The target is a bacterial protein containing a gamma-butyrobetaine hydroxylase-like N-terminal domain. Its site combines a patch of beta strands with neighbouring loops, and the binder is a nanobody. All structures and binding outcomes here are computed predictions, and none comes from an experiment.

Target sequence: MIAPKEIRKQGGKSLKITWSDNHPSEYTFRLLRQNCQCAMCVDERSGAQILKKEEVPVALDGLQVNIVGNYALGITFGDGHSTGIFVYKHLRKICPCEQCKAESKPAEAKIYLDKEDLKTRVD

Starting nanobody: EVQLVESGGGLVQPGGSLRLSCAASDYISSFLEFGWYRQAPGKGREFVAAINVLGNTDYADSVKGRFTISRDNSKNTVYLQMNSLRAEDTAVYYCAAMEFRDGPKKYWGQGTQVTVSS

The predicted pose of the binder on its target:
Amino acid sequence: MIAPKEIRKQGGKSLKITWSDNHPSEYTFRLLRQNCQCAMCVDERSGAQILKKEEVPVALDGLQVNIVGNYALGITFGDGHSTGIFVYKHLRKICPCEQCKAESKPAEAKIYLDKEDLKTRVD
Amino acid sequence: EVQLVESGGGLVQPGGSLRLSCAASDYISSFLEFGWYRQAPGKGREFVAAINVLGNTDYADSVKGRFTISRDNSKNTVYLQMNSLRAEDTAVYYCAAMEFRDGPKKYWGQGTQVTVSS
Repeated sequence: MIAPKEIRKQGGKSLKITWSDNHPSEYTFRLLRQNCQCAMCVDERSGAQILKKEEVPVALDGLQVNIVGNYALGITFGDGHSTGIFVYKHLRKICPCEQCKAESKPAEAKIYLDKEDLKTRVD
Repeated sequence: EVQLVESGGGLVQPGGSLRLSCAASDYISSFLEFGWYRQAPGKGREFVAAINVLGNTDYADSVKGRFTISRDNSKNTVYLQMNSLRAEDTAVYYCAAMEFRDGPKKYWGQGTQVTVSS
């Protein structure tokens, strides 16, 4: 199970996470906002991103980062968006580093896990 | 399977108030987010309000200042307080529970009718 070992907010611009496998990730808050999966940002039926990525301000700040249980972060953004919850599995998947981009599988990395929900429902 | 049951709909005059309830079959603390949506005749379903596990809320512009979403873990219920109702608020209102732990997963109630009419 992937989990963070360290989470650091780098001013208002980026979030650094060192994962349990020692992989380092750095996310701009713009990137995080562009990948928000809350009710306002995705289609309620399909899960597809409704938020147009180009409409996210280039210089978007992260105002606050909160730990949610042992599985997610809640983020408040400088555009006023505060409902974003970012599960660690999702954060690890969207890591923008060159290694992670090269390892991404176009077809299966995408959409939606069908039945990882067994773990969350047992919770 | 998670079940959501809405209640509290009805007929109300313009300017009136209603409080919708959404009772869940699992603990509401198990979900990352709850939302209210509505669908008027001849229109698509639209977002109304959301509350996440941290208690942060978001609202459609058309309802800001008039509607308030809330949750009560002791009653295992999410609410939508609707004040200053208008004819354009007439719709079937749906509760949705959203889990993103291992990808998007959304559960829907069957809806409750709200009619705002003189």

Numbering is sequential along each chain, with no antibody scheme. The target's strands offer a largely hydrophobic surface at V68, Y71, I85 and V87, while its loops expose backbone around Q37 to M40 and at S82 and T83. The nanobody's binding loops, CDR1 to CDR3, cover both regions, and its framework reaches target A39, M40 and E44. Each step edits the best binder so far, called the incumbent.

Step 1 is Y59->R/M98->R. Binder Y59 in CDR2 only grazes target M40, as M98 in CDR3 does target A39. The predicted effect is positive, and both edits are kept. R98 hydrogen-bonds to the backbone of target Q37, R59 stays marginal, and binder E33 loses its packing against target C38. The new bond plausibly explains the gain, since arginine is a far-reaching donor, though neither edit is tested alone.

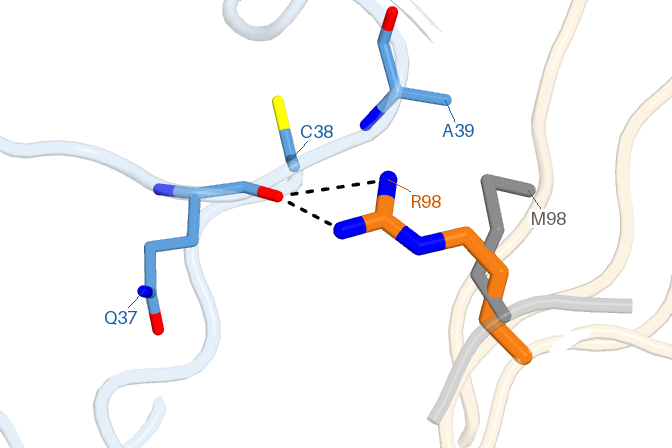
M98->R near target Q37, C38 and A39, with the old side chain gray, the new one orange and target residues blue. In every panel, a dashed line is a polar contact in that particular model; the text goes by what most predictions agree on, which may be fewer bonds.

Step 2 is N56->S/R59->N. Binder N56 rests against target S82 and hydrogen-bonds to its backbone, while R59 skims target M40. The variant comes out behind in the prediction and is dropped. S56 keeps those contacts and adds packing against target T83, and N59 remains peripheral, so the contacts do not explain the loss.

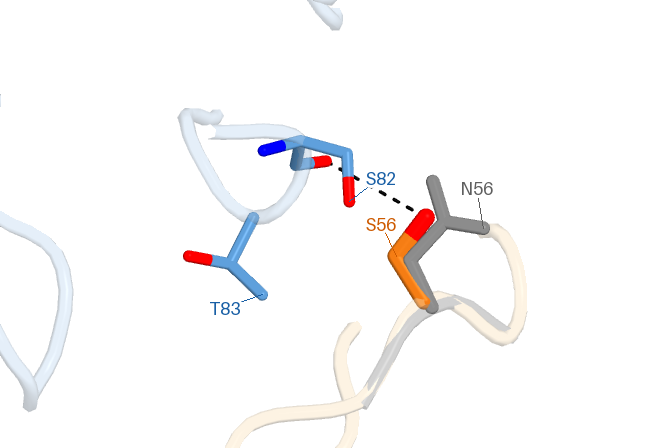
N56->S beside target S82 and T83, with the old binder laid onto the new pose.

Step 3 combines N52->L/N56->Y/F100->V. Binder N52 and N56 hydrogen-bond to the backbone of target T83 and S82, respectively. N52 also touches target I85, and F100 lies against target V87. This is predicted to be very damaging, and the incumbent stays. No reliable binding pose emerges. Replacing small amides with bulkier groups may break the backbone bonds, although the shorter residue at 100 could also matter.

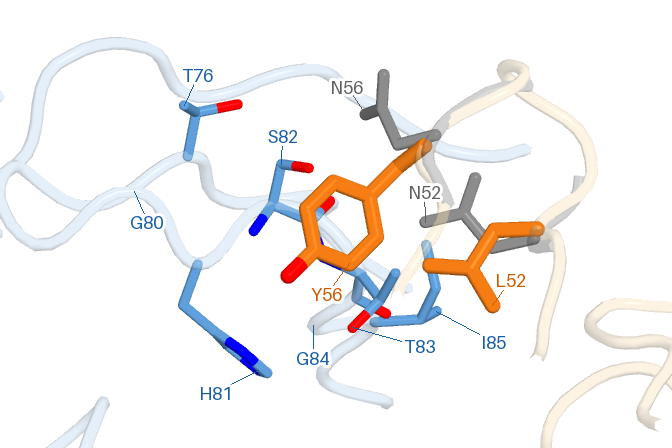
N56->Y and N52->L overlaid on the earlier pose, near target H81, S82, T83 and I85.

Step 4 tries L54->V/R59->Y/R101->S. Binder L54 sits against target N66, V68 and I85, R59 brushes target M40, and R101 leans on target Y71. The edits are predicted to diminish binding sharply and are discarded. The variant cannot be placed with confidence. Shorter side chains at 54 and 101 may no longer reach the strands.

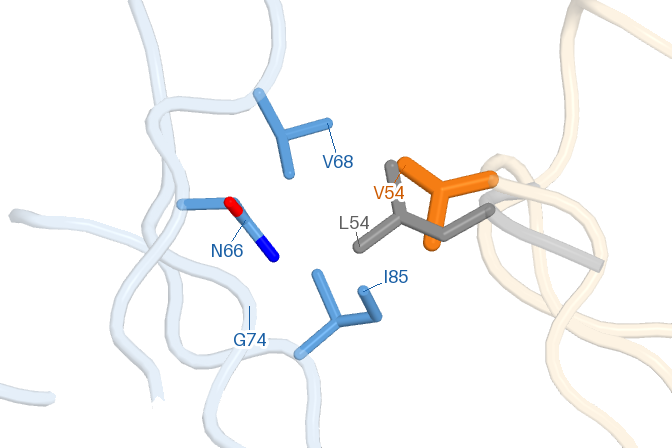
L54->V with target N66, V68, G74 and I85.

Step 5 is A50->N/N52->L/D102->E. Binder A50 hardly reaches target A39, N52 bonds to the target T83 backbone and touches I85, and D102 has no steady partner in this incumbent. The predicted effect is strongly negative, so nothing is kept. The pose is uncertain, but leucine at 52 again removes hydrogen-bonding ability, making it a suspect.

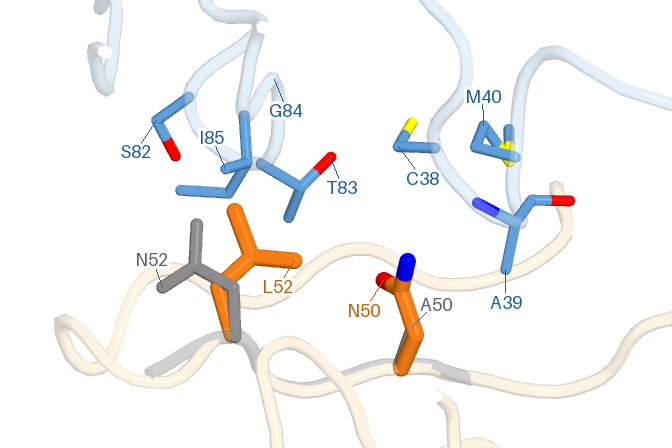
N52->L and A50->N overlaid on the earlier pose, near target A39, M40, T83 and I85.

Step 6 makes L32->A/E33->P/N52->F. In CDR1, L32 contacts target Y71 and I85, while E33 touches target A39 and bonds to its backbone. Binder N52 holds the target T83 backbone. The prediction puts this variant far behind, and it is set aside. With no dependable pose, one can only infer a cause: neither proline nor phenylalanine can replace a side-chain hydrogen bond, and proline may also reshape the loop.

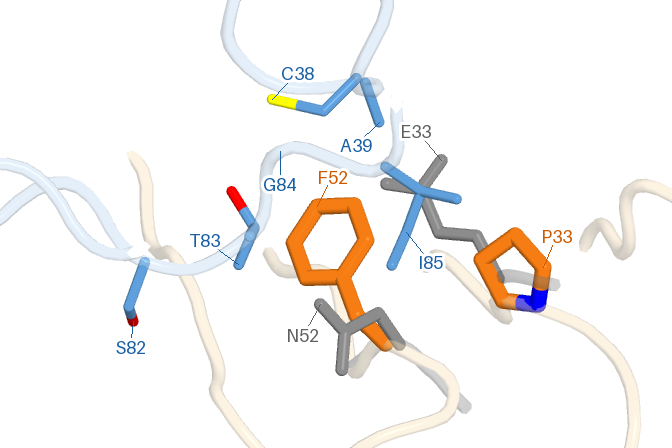
N52->F and E33->P overlaid on the earlier pose, near target C38, A39, T83 and I85.

Step 7 is E33->K/V53->K/T57->A. Binder E33 bonds to the target A39 backbone, whereas V53 only skims target V68 and I85, and T57 target S82 and T83. The set is predicted to be highly deleterious and is rejected. No clear pose is found. Lysine cannot accept a hydrogen bond as glutamate does, and at 53 it may bring charge onto a hydrophobic surface.

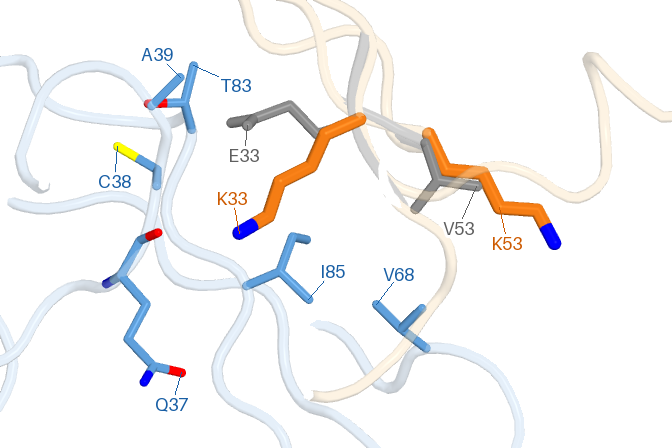
E33->K and V53->K overlaid on the earlier pose, near target C38, A39, V68 and I85.

Step 8 tries L32->S/R59->G/E99->D. Binder L32 lies against target Y71 and I85, R59 grazes target M40, and E99 has no stable contact. The edits are predicted to boost binding greatly, and all enter the incumbent. S32 hydrogen-bonds to target Y71, while G59 and D99 gain no contacts. Elsewhere, binder R45 forms a salt bridge with target E44, V53 settles against target V68, and L54 loses target I85. A small polar residue at 32 may let the nanobody seat differently, though glycine's flexibility could contribute.

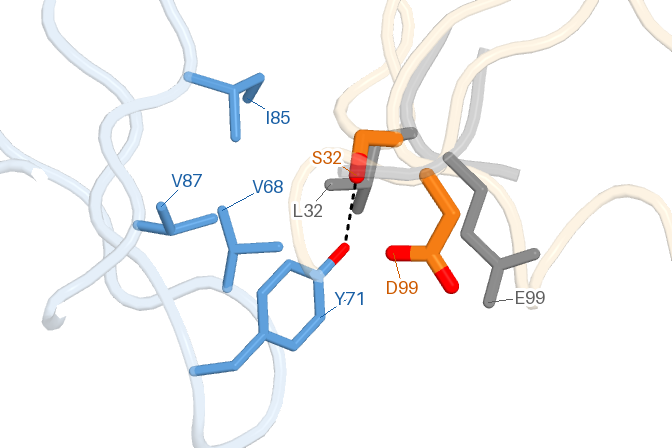
L32->S and E99->D with target V68, Y71, I85 and V87.

Step 9 is N56->L/D58->L/F100->Y. Binder N56 bonds to the target S82 backbone, D58 rests on target M40, and F100 now contacts target I85. The predicted effect is severely negative, leaving the incumbent in place. The pose is unresolved. The leucines strip polar groups from CDR2 and tyrosine adds a hydroxyl near a hydrophobic patch, either of which could be costly.

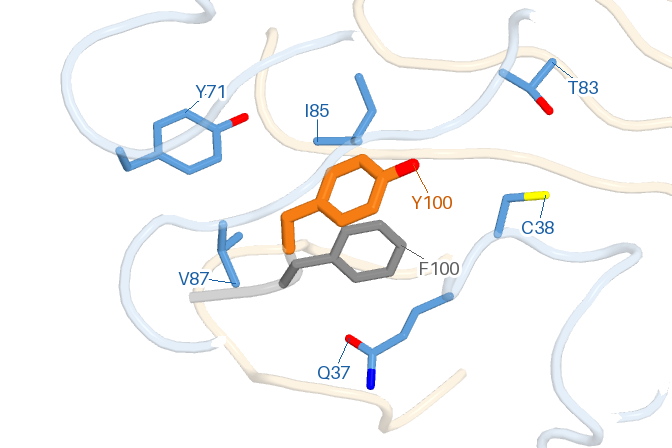
F100->Y with target Q37, Y71, I85 and V87.

Step 10 combines S32->E/D58->N/R101->S. Binder S32 hydrogen-bonds to target Y71, R101 lies against the same tyrosine, and D58 touches target M40. The variant comes out far behind in the prediction and is not kept. Yet E32 and S101 still engage Y71, and N58 adds hydrogen bonds to target H81 and T83. Binder V53 loses its packing against target V68, but the contacts hardly account for so large a drop. Extra hydrogen bonds need not improve a design.

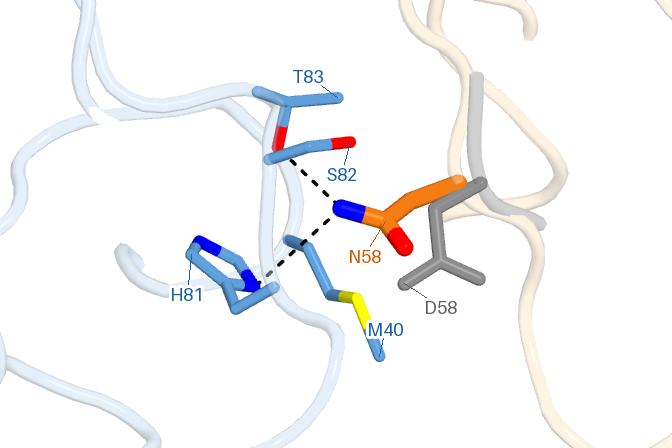
D58->N with target M40, H81, S82 and T83.

Step 11 is L54->F/D58->E/F100->L. Binder L54 meets target N66 and V68, D58 meets target M40, and F100 meets target I85. These edits are predicted to be very damaging and are dropped. No trustworthy pose results. Each preserves charge or hydrophobic character, which suggests that size and shape matter at one or more of these positions.

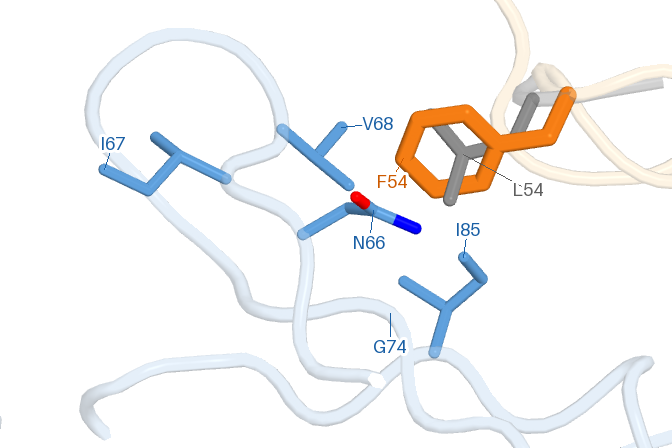
L54->F with target N66, V68, G74 and I85.

Step 12 makes S32->L/G59->Y, restoring the starting residues. Binder S32 bonds to target Y71, and G59 scarcely reaches target M40. The pair is predicted to diminish binding greatly, so the incumbent stands. Binder L32 regains target Y71 and I85, and L54 regains I85, but the salt bridge from binder R45 to target E44 disappears. Because D99 remains, it seems insufficient to explain step 8. Position 32 is the likelier cause given its contacts, though 59 is not excluded.

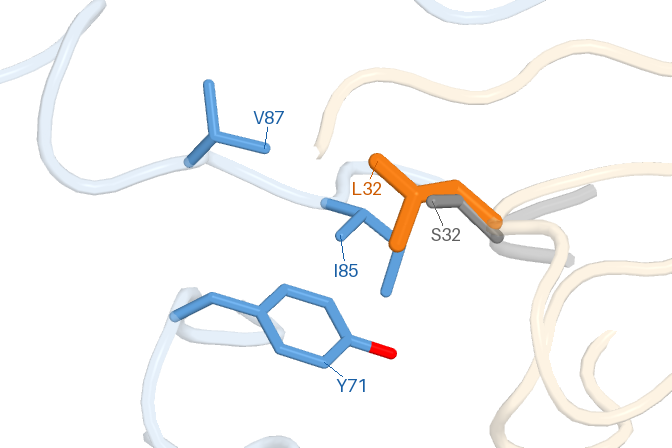
S32->L with target Y71, I85 and V87.

Step 13 is L54->F/R101->Y. Binder L54 lies against target N66 and V68, and R101 against target Y71. The combination is predicted to be strongly deleterious and is discarded. As in step 11, a variant carrying F54 has no reliable pose. The ring may fit poorly against the strands, but it is never tested alone.

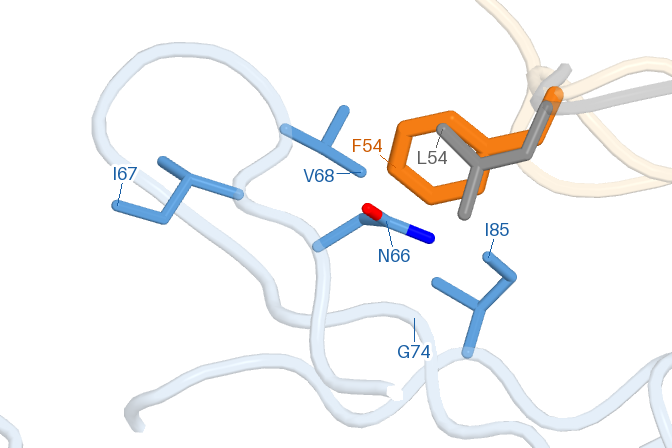
L54->F beside target N66, I67, V68 and I85.

Step 14 tries E33->V/D58->Q/R101->L. Binder E33 touches target C38 and A39 and bonds to the latter's backbone, while D58 and R101 rest on target M40 and Y71. The prediction leaves the variant far behind the incumbent, which stays. Its placement is uncertain. Valine cannot make glutamate's hydrogen bond, one possible cause among several.

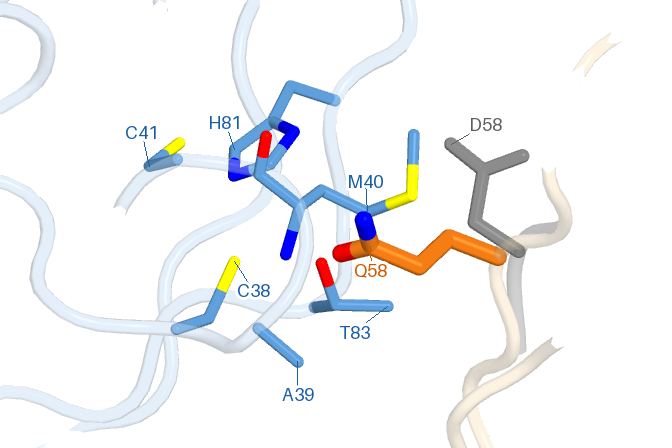
D58->Q overlaid on the earlier pose, near target M40, H81 and T83.

Step 15 is S32->Y/E33->D. Binder S32 hydrogen-bonds to target Y71, and E33 to the target A39 backbone. The predicted effect is strongly negative, and neither edit survives. No convincing pose appears. Tyrosine may crowd Y71, while aspartate keeps the charge but may fall short of the backbone.

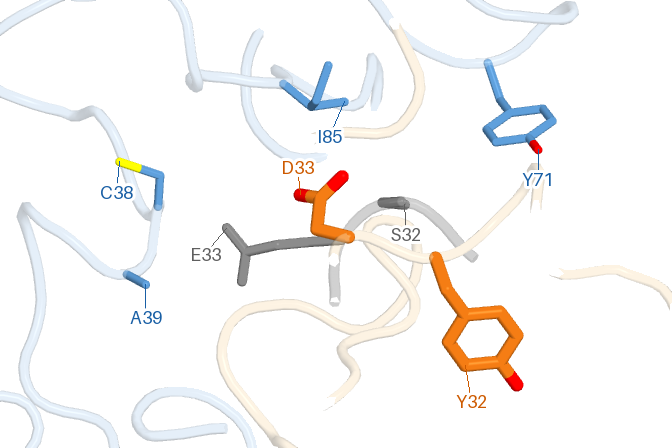
E33->D and S32->Y with target C38, A39, Y71 and I85.

Step 16 is A50->V/K106->R. Binder A50 only brushes target A39, as K106 does target E44. The pair is predicted to be beneficial and joins the incumbent. V50 packs against target A39 and T83, and R106 against target E44. Binder E33 loses its packing against A39 but retains the hydrogen bond. Valine probably fills a small gap and arginine suits an acidic neighbour, but their contributions cannot be separated.

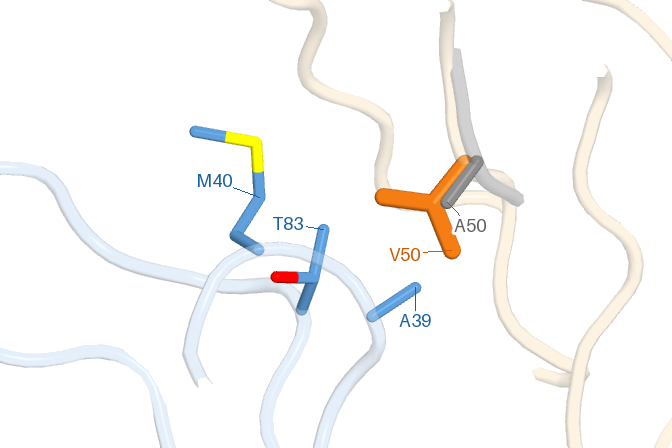
A50->V with target A39, M40 and T83.

The best design overall carries L32->S/A50->V/Y59->G/M98->R/E99->D/K106->R. It comes out far ahead of the start in the prediction, with a confidently modelled interface.

Final nanobody: EVQLVESGGGLVQPGGSLRLSCAASDYISSFSEFGWYRQAPGKGREFVAVINVLGNTDGADSVKGRFTISRDNSKNTVYLQMNSLRAEDTAVYYCAARDFRDGPKRYWGQGTQVTVSS

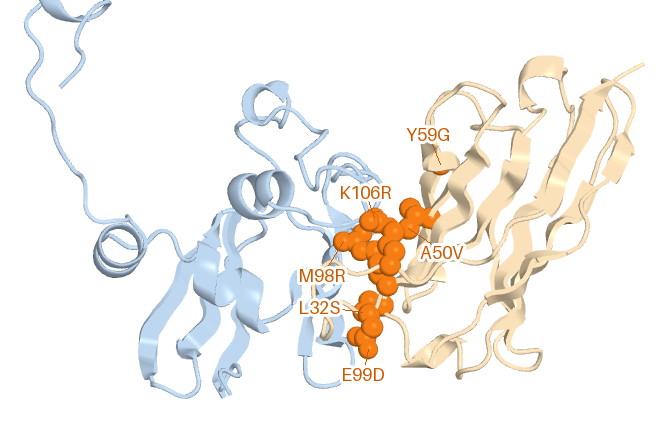
The final complex, with the target pale blue, the binder pale orange and side chains that differ from the start as orange spheres.

Against this target, the predictions favor polar side chains that reach loop backbone: binder E33 to target A39, N52 and N56 to the target S82 and T83 loop, and R98 to target Q37. Over the strands they favor hydrophobic packing, with binder V53 and L54 at target V68 and F100 at target I85 and V87. Target Y71 pairs with the binder's small polar S32 and long R101. Binder F47, V50 and D58 cover target A39 and M40, while binder Y37, W108, R45 and R106 surround target E44 with aromatic and positive groups.

The predictions disfavor variants that replace E33, put hydrophobic residues at 52 or 56, enlarge S32, or alter 54, 58, 100 or 101. Since these edits always come in combinations, the warning about any single position remains an inference.